# Supplementary Note: Minibinder Mutations on a Mixed Acidic and Nonpolar Face of a Sigma24-like Sigma Factor

## The chemical problem

A binder for this site must satisfy two kinds of surface at once. One part of the target's helical face is crowded with acidic side chains, which favor positive partners. Beside it lie aromatic and aliphatic side chains, which favor nonpolar ones, and polar groups that can hydrogen-bond are scattered between them. The target is the sigma24-like specialized sigma subunit of RNA polymerase from Bacteroidota, a protein of the family that directs the polymerase to promoters. The binder is a 63-residue minibinder with three helices.

Every structure and every binding effect described here is a computational prediction, not a measurement.

Target sequence: MYDIFSTVEDKFLLDLIEKAKNKDQKSQTKLINKFWVSVFSFVMKKVKNEIEADEITVNVFSKVLSKIDLYDPNFQFKTWVLTIAQNTIIDYWRKKNRDSETSIEYMEEFRNTLVKSPEELLISEEEDKEIIKVIESLEANYQEIINLRFFEEKSIKEISDILNISVSNTKVRIMRAKKVLKELLKNNINGK

Starting design: MISPEERVERLIELFRKVRALPNSGNGENDRLVRRLLEIAERLEEQGNEEAYEKVIDILFIMV

Predicted complex (target, then binder):
């Protein structure tokens, strides 16, 4: 009787875990959303660097999803996840120390004095038309390379020949076009 | 490892799926997806290919 009442949250969580073990994407998504902030906060306290904490947290959830069959229900799931996080932090520091020998610590005082731009990527109506509209609003040089690469599915070599530019220049233009496209889709505000 | 071309194509497909997400009032998943897209961009610029692919795999689960 005590175990039943003391595990009400664990019961709902255990159902989510079992479905995630069976690769149910909705359940996997719910686990990620439920524990992301806890894992990120735990990692941030240990590494004190937001960029490194992002990478480590991603690695933690990659491991959580791939190793979820190893979870022992006799332990709280959050404890198991944070154990993976702790081990991931240790592995990260071991790798970093091997690559850089002994250099460490320079926390620029820079806490990040800047705040991220808003996230307004989410619009869910006529997506293909919306994406085409965004592409049509790009500068002409980006429109051409995006069309060739992403809609006509030309290889980098084919684009190089079509545009009469080097393979290296083609890669740079694709990279820039991809970055501009990501930014426009992320913002979507100028679509008024 | 997939080719550079395949990576870009996955990214475009991912963008299409992100825009297809319901514009629900919750926003929790949407905020994390947006943060993960920023993390992926940073990892790509750093040349951290292994971590980048993990972010993309997680994003495909969430969208």
């Amino acid at each position: 009787m005590y175990d039943i009442f003391s595990t009400v949250e664990d019961k709902f969580l255990l159902d989510l875990i079992e479905k995630a073990k069976n690769k149910d994407q909705k359940s996997q998504t719910k686990l990620i959303n439920k524990f992301w902030v806890s894992v990120f906060s735990f990692v941030m306290k240990k590494v004190k660097n937001e960029i490194e904490a992002d990478e480590i947290t991603v690695n933690v959830f990659s491991k959580v999803l791939s190793k979820i069959d190893l979870y022992d229900p006799n332990f709280q799931f959050k404890t198991w996840v944070l154990t993976i996080a702790q081990n991931t932090i240790i592995d990260y520091w071991r790798k970093k120390n091997r690559d850089s020998e002994t250099s460490i610590e320079y926390m620029e005082e820079f806490r990040n004095t800047l705040v991220k731009s808003p996230e307004e990527l989410l619009i869910s109506e006529e997506e293909d038309k919306e994406i085409i509209k965004v592409i049509e609003s790009l500068e002409a040089n980006y429109q051409e390379i995006i069309n060739l690469r992403f809609f006509e599915e030309k290889s980098i070599k084919e684009i190089s020949d079509i545009l009469n530019i080097s393979v290296s220049n083609t890669k740079v233009r694709i990279m820039r076009a991809k970055k501009v496209l990501k930014e426009l889709l992320k913002n979507n505000i100028n679509g008024k | 490892m997939i080719s550079p071309e395949e990576r870009v194509e996955r990214l475009i497909e991912l963008f299409r799926k992100v825009r297809a997400l319901p514009n629900s009032g919750n926003g929790e998943n949407d905020r994390l997806v947006r943060r993960l897209l920023e993390i992926a961009e940073r990892l790509e610029e750093q040349g951290n290919e292994e971590a980048y692919e993990k972010v993309i795999d997680i994003l495909f689960i969430m969208v």

In the starting model, binder helix 2 supplies Arg35 and Arg42, which form salt bridges with the target's acids: Arg35 with Glu50 and Asp54, Arg42 with Asp54. Binder Leu32 and Leu36 pack on target Trp36. Binder helix 3 adds Lys54, hydrogen-bonded to target Asn59, and Ile61 and Met62, which lie near target Gln28, Thr29 and Ile32. Each variant below is compared with the working design, meaning the best design up to that point.

## p.Glu5Gln + p.Val8Met + p.Arg16Lys

All three mutations fall in binder helix 1. Glu5 and Val8 have no steady target contact, and Arg16 only grazes target Phe151.

The variant underperforms the working design in silico, which stays unchanged. The pose shifts, and none of the three new side chains gains a steady contact. Lys16 keeps the positive charge, so lost charge is not the explanation, and the contacts offer no clear alternative.

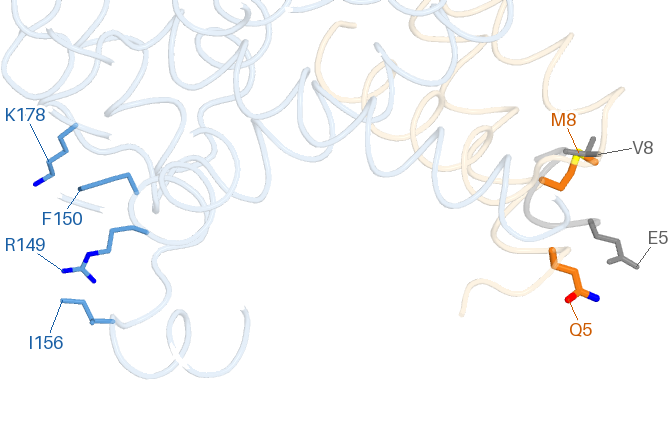
Close-up of p.Val8Met and p.Glu5Gln, with old side chains gray, new ones orange, and target Arg149, Phe150, Ile156 and Lys178 blue. Throughout, dashed lines are the polar contacts of just the one model drawn; the text counts only contacts that most of the models share.

## p.Arg16Val + p.Asn48Lys + p.Ile61Ser

Arg16 makes the same slight contact with target Phe151. Asn48, in the loop before helix 3, hydrogen-bonds to target Glu55. Ile61, near the end of helix 3, packs on target Gln28, and its backbone hydrogen-bonds to target Thr29.

Predicted binding is far weaker, and the working design is retained. The model no longer places the binder with confidence, so no new contacts can be read. A likely contributor is Ser61, which is smaller and more polar than isoleucine and offers less nonpolar surface, though the three mutations are not separated.

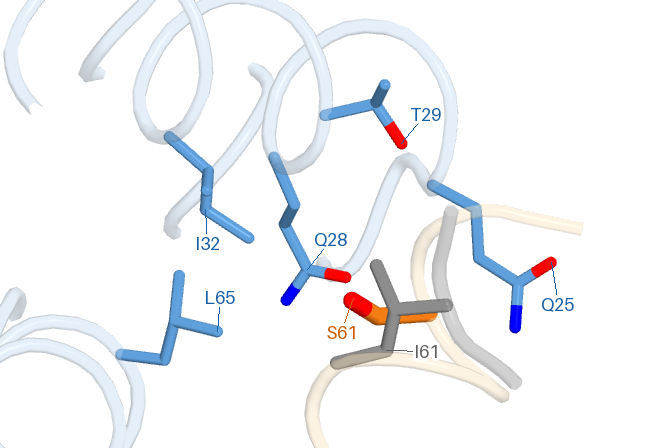
Close-up of p.Ile61Ser laid onto the earlier design's pose, with target Gln25, Gln28, Thr29, Ile32 and Leu65.

## p.Ile12Met + p.Arg19Ala + p.Glu44Leu

Ile12 and Arg19 sit in binder helix 1 and Glu44 in helix 2. None of them has a steady contact with the target.

The modelled interface deteriorates severely, and the working design stands. The binder's placement becomes uncertain. Since none of the original residues holds the target, contacts cannot explain the loss; an effect on the binder's own fold is possible but not shown.

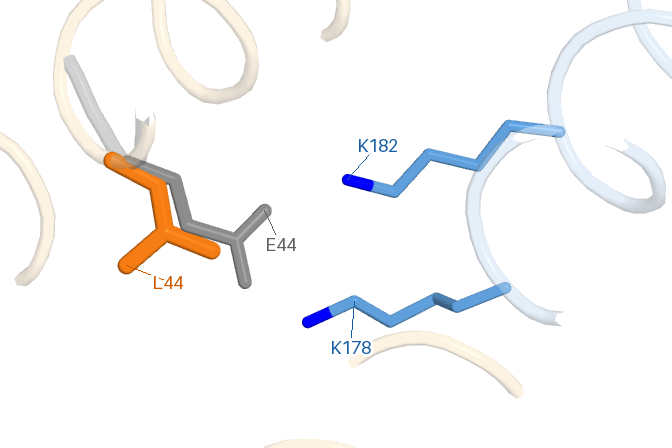
Close-up of p.Glu44Leu laid onto the earlier design's pose, with target Lys178 and Lys182.

## p.Lys17His + p.Arg19Met + p.Phe60Tyr

Lys17 and Arg19, in helix 1, have no steady target contact. Phe60, in helix 3, lightly touches target Gln25.

This variant is expected to reduce affinity, so the working design carries on. The pose moves: Met19 now packs on target Ile146 and Phe151, and binder Phe15 reaches target Leu181, while binder Leu43 loses its packing on target Glu55. Tyr60 keeps only the light touch. The new nonpolar contacts apparently do not make up for what the shift costs.

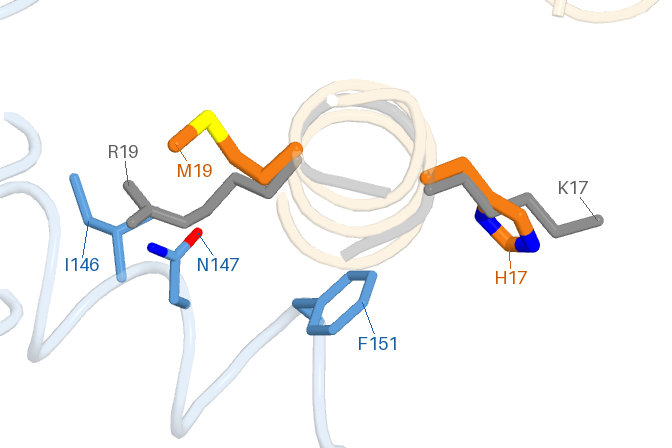
Close-up of p.Arg19Met and p.Lys17His, the old binder laid onto the new pose, with target Ile146, Asn147 and Phe151.

## p.Arg35Glu + p.Arg42Lys + p.Ile61Ser

Arg35 packs on target Phe40 and forms salt bridges with target Glu50 and Asp54. Arg42 packs on target Ile51 and pairs with Asp54. Ile61 makes the helix 3 contacts already described.

The combination is predicted to be highly damaging and is not carried forward. No reliable docked arrangement remains. The probable reason is charge: Glu35 would place a negative side chain beside two target acids. The separate shares of Lys42 and Ser61 remain unknown.

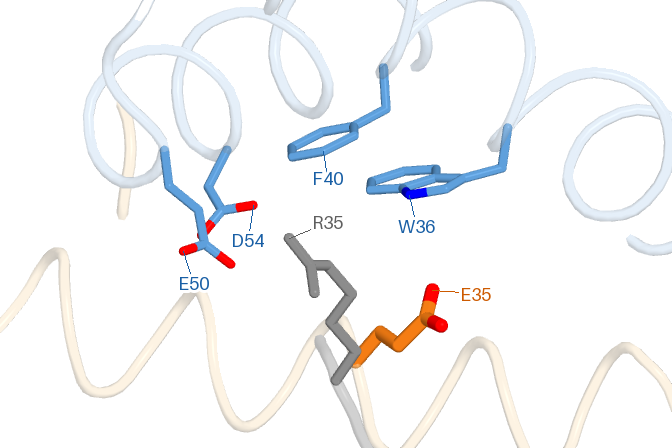
Close-up of p.Arg35Glu laid onto the earlier design's pose, with target Trp36, Phe40, Glu50 and Asp54.

## p.Asn23Phe + p.Ile39Val + p.Arg42Ile

Asn23 lies in a binder loop away from the target. In helix 2, Ile39 packs on target Asp54, and Arg42 packs on target Ile51 while pairing with Asp54.

In silico, the variant underperforms by a wide margin, leaving the working design in place. Its docking is too uncertain to give contacts. Ile42 cannot form a salt bridge, which plausibly weakens the hold on Asp54, but Phe23 and Val39 arrive at the same time.

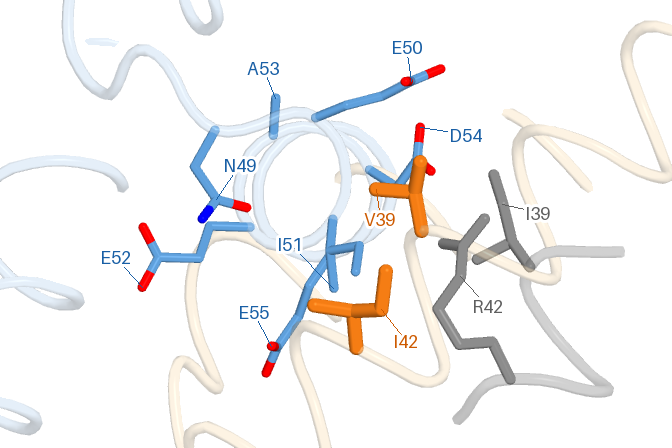
Close-up of p.Arg42Ile and p.Ile39Val laid onto the earlier design's pose, with target Asn49, Glu50, Ile51, Glu52, Ala53, Asp54 and Glu55.

## p.Val18Asn + p.Asn23Asp + p.Glu50Lys

Val18, in helix 1, and Asn23, in the loop, have no steady target contact. The binder's own Glu50, in helix 3, slightly touches target Lys95.

Predicted affinity falls greatly, and the working design is kept. The model loses a dependable pose. Lys50 would bring positive charge near a target lysine, an unfavorable pairing, yet the original contact is so slight that this probably explains only part of the loss.

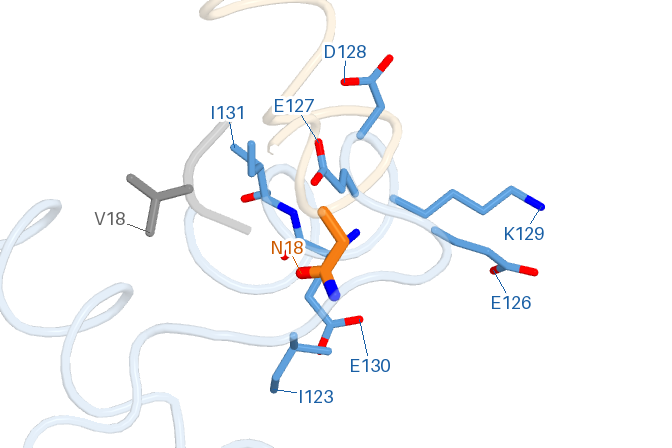
Close-up of p.Val18Asn laid onto the earlier design's pose, with target Ile123, Glu126, Glu127, Asp128, Lys129, Glu130 and Ile131.

## p.Glu5Pro + p.Arg42Thr + p.Gln46Glu

Glu5, in helix 1, makes no steady contact. Arg42 has its packing on target Ile51 and its salt bridge with Asp54. Gln46, later in helix 2, brushes target Ile51.

The mutations together are predicted to be severely damaging; the working design does not change. Again the binder cannot be placed confidently. Thr42 is shorter and uncharged, so it cannot replace arginine's salt bridge, a likely contributor within this mixed set.

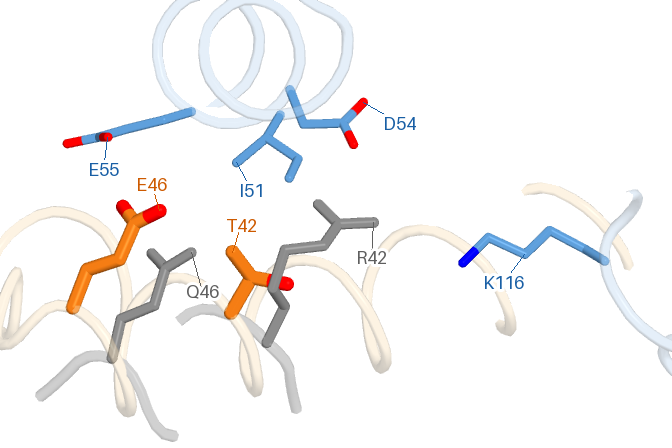
Close-up of p.Arg42Thr and p.Gln46Glu laid onto the earlier design's pose, with target Ile51, Asp54, Glu55 and Lys116.

## p.Ile2Tyr + p.Leu43Phe + p.Tyr52Phe

Ile2, near the binder's start, and Tyr52, in helix 3, have no steady target contact. Leu43, in helix 2, packs on target Glu55.

This variant outperforms the working design in silico and replaces it, so all three mutations are carried forward. The pose shifts, Phe43 still packs on Glu55, and Tyr2 and Phe52 remain without steady contacts. Phenylalanine's larger aromatic side chain may cover more of the target, but the contacts do not isolate its share.

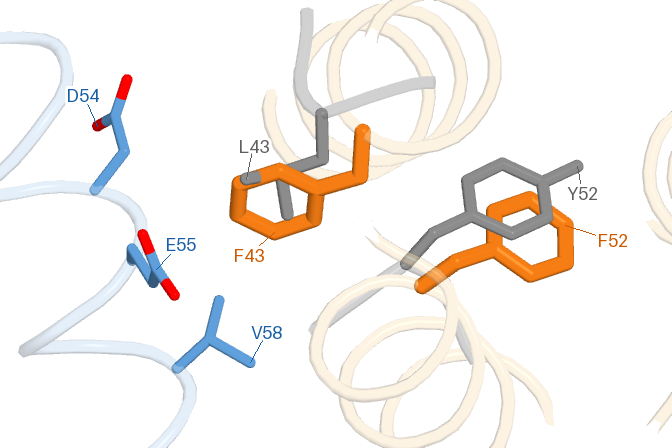
Close-up of p.Leu43Phe and p.Tyr52Phe, the old binder laid onto the new pose, with target Asp54, Glu55 and Val58.

## p.Phe15Glu + p.Arg16Ala + p.Leu32Tyr

In the updated pose, Phe15 of helix 1 packs on target Phe150, and Arg16 grazes target Glu153. Leu32, in helix 2, packs on target Asn33 and Trp36.

The modelled interface worsens drastically, and the variant is dropped. No trustworthy placement survives. Tyr32 is bulkier and more polar than leucine, which may suit this packed position poorly, although the two helix 1 mutations could also contribute.

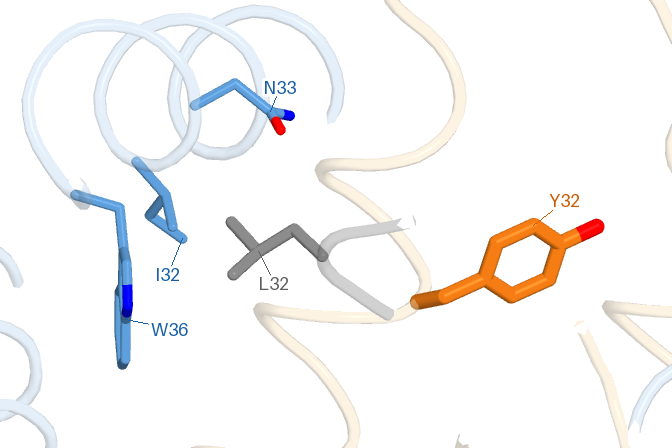
Close-up of p.Leu32Tyr laid onto the earlier design's pose, with target Ile32, Asn33 and Trp36.

## p.Phe15Met + p.Arg19Val + p.Glu38Ala

Phe15 packs on target Phe150, and Arg19, also in helix 1, packs on target Glu152. Glu38, in helix 2, has no steady target contact.

Predicted binding is weaker, and the working design holds. Met15 and Val19 both lose their predecessors' contacts, and Ala38 gains none. Met15 lacks the aromatic ring that met Phe150, a reasonable but unisolated explanation.

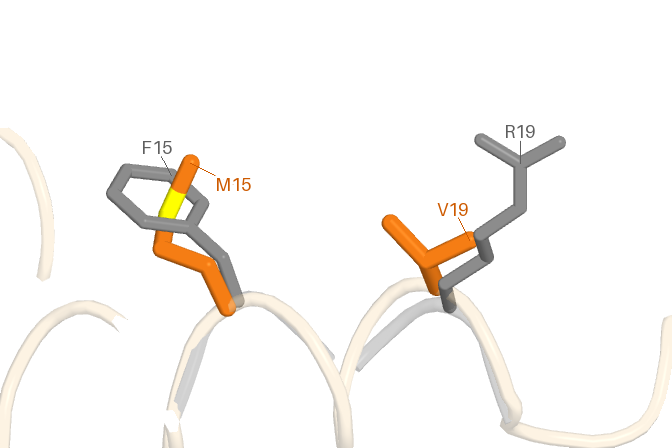
Close-up of p.Arg19Val and p.Phe15Met, the old binder laid onto the new pose, with no target residue close enough to be drawn.

## p.Glu28Tyr + p.Ile61Glu + p.Met62Gln

Glu28, in helix 2, slightly touches target Asn33. In helix 3, Ile61 packs on target Gln25 and Gln28 and keeps its backbone hydrogen bond to Thr29, while Met62 packs on target Thr29 and Ile32.

A large loss of affinity is expected, and the working design persists. The binding pose becomes unreliable. Glu61 and Gln62 replace two nonpolar side chains with a charged and a polar one, which probably weakens packing at this end of helix 3.

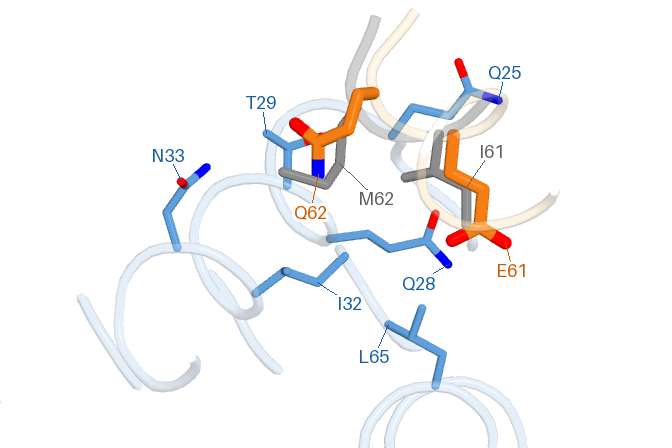
Close-up of p.Ile61Glu and p.Met62Gln laid onto the earlier design's pose, with target Gln25, Gln28, Thr29, Ile32, Asn33 and Leu65.

## p.Arg31Gln + p.Glu38Arg + p.Ile39Arg

All three positions are in helix 2. Arg31 lightly touches target Ile132, Glu38 has no steady contact, and Ile39 packs on target Asp54.

The set is predicted to be strongly damaging, and the working design goes on as before. The model cannot settle the binder on the site. Arg39 might have been expected to suit Asp54 by charge, so simple electrostatics does not account for the result, and neither do the contacts.

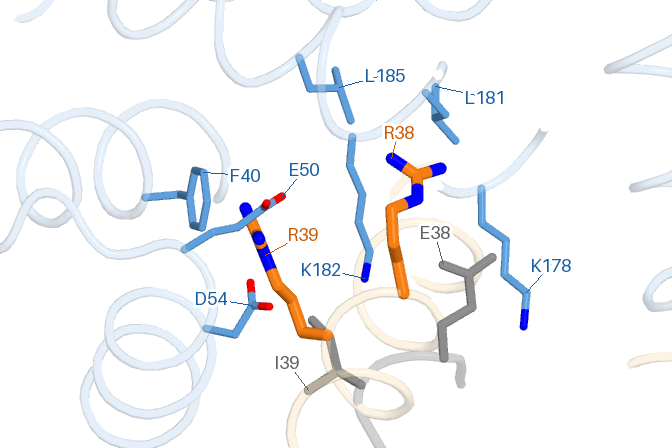
Close-up of p.Ile39Arg and p.Glu38Arg laid onto the earlier design's pose, with target Phe40, Glu50, Asp54, Lys178, Leu181, Lys182 and Leu185.

## p.Glu28Asp + p.Asn29Val + p.Ile58Leu

Glu28 grazes target Asn33. Its neighbor Asn29 packs on and hydrogen-bonds to that same target residue. Ile58, in helix 3, packs on target Phe61.

The variant falls far short of the working design in silico and is set aside. Confidence in the docked pose is lost. Val29 has no side-chain group able to hydrogen-bond to Asn33, a likely cost, though the other two changes prevent a firm assignment.

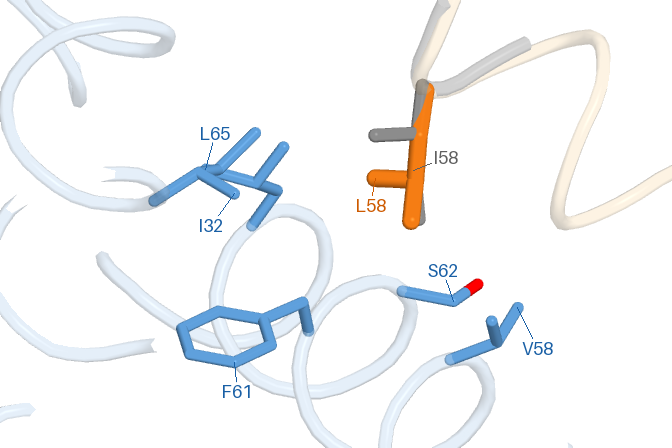
Close-up of p.Ile58Leu, with target Ile32, Val58, Phe61, Ser62 and Leu65.

## p.Phe15Ile + p.Arg35Glu + p.Lys54Ser

Phe15 packs on target Phe150. Arg35 bridges target Glu50 and Asp54. Lys54, in helix 3, hydrogen-bonds to target Asn59 and packs on Ser62.

Predicted binding is much weaker, so the working design remains. No contacts can be assigned with confidence. Glu35 again sets like charge against the target's acids, the most direct explanation, while Ile15 and Ser54 may add to the loss.

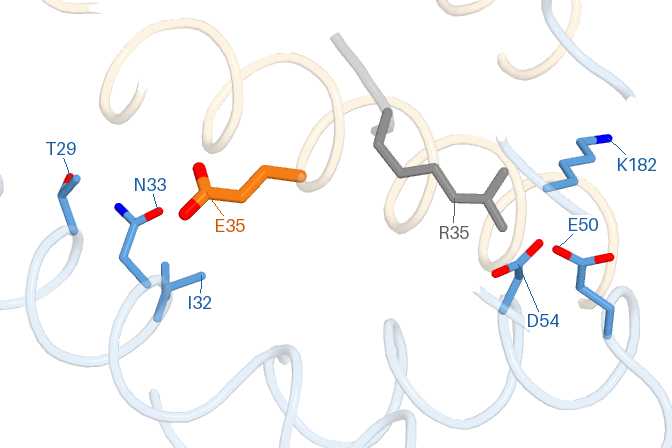
Close-up of p.Arg35Glu laid onto the earlier design's pose, with target Thr29, Ile32, Asn33, Glu50, Asp54 and Lys182.

## p.Glu49Tyr + p.Glu53Asp + p.Val55Ala

These mutations lie in helix 3. Glu49 and Glu53 have no steady target contact, whereas Val55 packs on target Val58.

The modelled interface improves, and the variant becomes the working design. Ala55 only lightly meets Val58, but binder Phe43 now packs there, while Ile61 gives up its packing on Gln25. The smaller alanine may leave room for Phe43, although Tyr49 and Asp53 change alongside it.

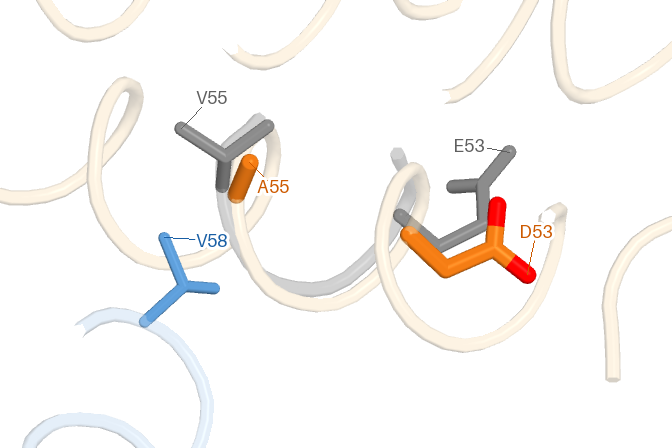
Close-up of p.Val55Ala and p.Glu53Asp, with target Val58.

## The overall best design

The last working design is the best overall, and it is predicted to bind far more strongly than the starting design. It carries p.Ile2Tyr, p.Leu43Phe, p.Glu49Tyr, p.Tyr52Phe, p.Glu53Asp and p.Val55Ala.

Final design: MYSPEERVERLIELFRKVRALPNSGNGENDRLVRRLLEIAERFEEQGNYEAFDKAIDILFIMV

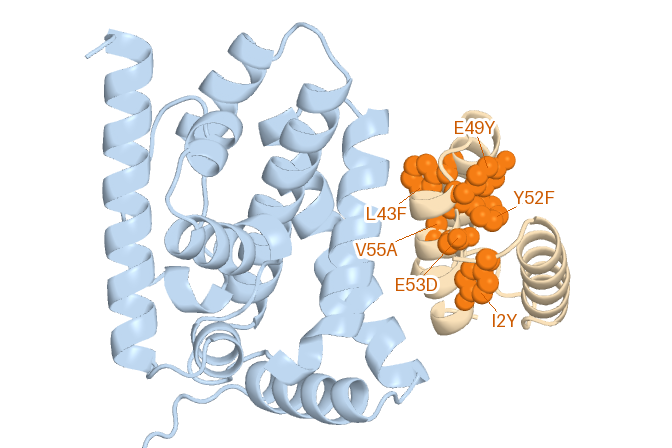
The whole final complex, with the target pale blue, the binder pale orange, and the side chains that differ from the start shown as orange spheres.

## What this target wants from a binder

The predictions favor positive side chains in the middle of binder helix 2, facing target Glu50 and Asp54. Arg35 and Arg42 fill this role. Both sets containing Glu35 fare far worse, as do those with Lys, Ile or Thr at position 42, so arginine is the safer choice there, even though no substitution was isolated.

Around these charges, the predictions favor nonpolar side chains: Leu32 and Leu36 against target Trp36, Ile58 against Val58 and Phe61, and Ile61 and Met62 near Gln28, Thr29 and Ile32. Polar or charged replacements at 61 and 62 are best avoided. Ile39 also appears sensitive, for reasons the contacts leave open. Phe43 with a small Ala55 is a promising pairing on Val58, supported only by grouped mutations.

Polar partners still matter: Asn29 for target Asn33, Asn48 for Glu55, and Lys54 for Asn59. Every set that alters one of them loses heavily in the predictions, always with other changes present. Finally, positions without target contact are not automatically free to vary, since some sets confined to them are also predicted to be damaging.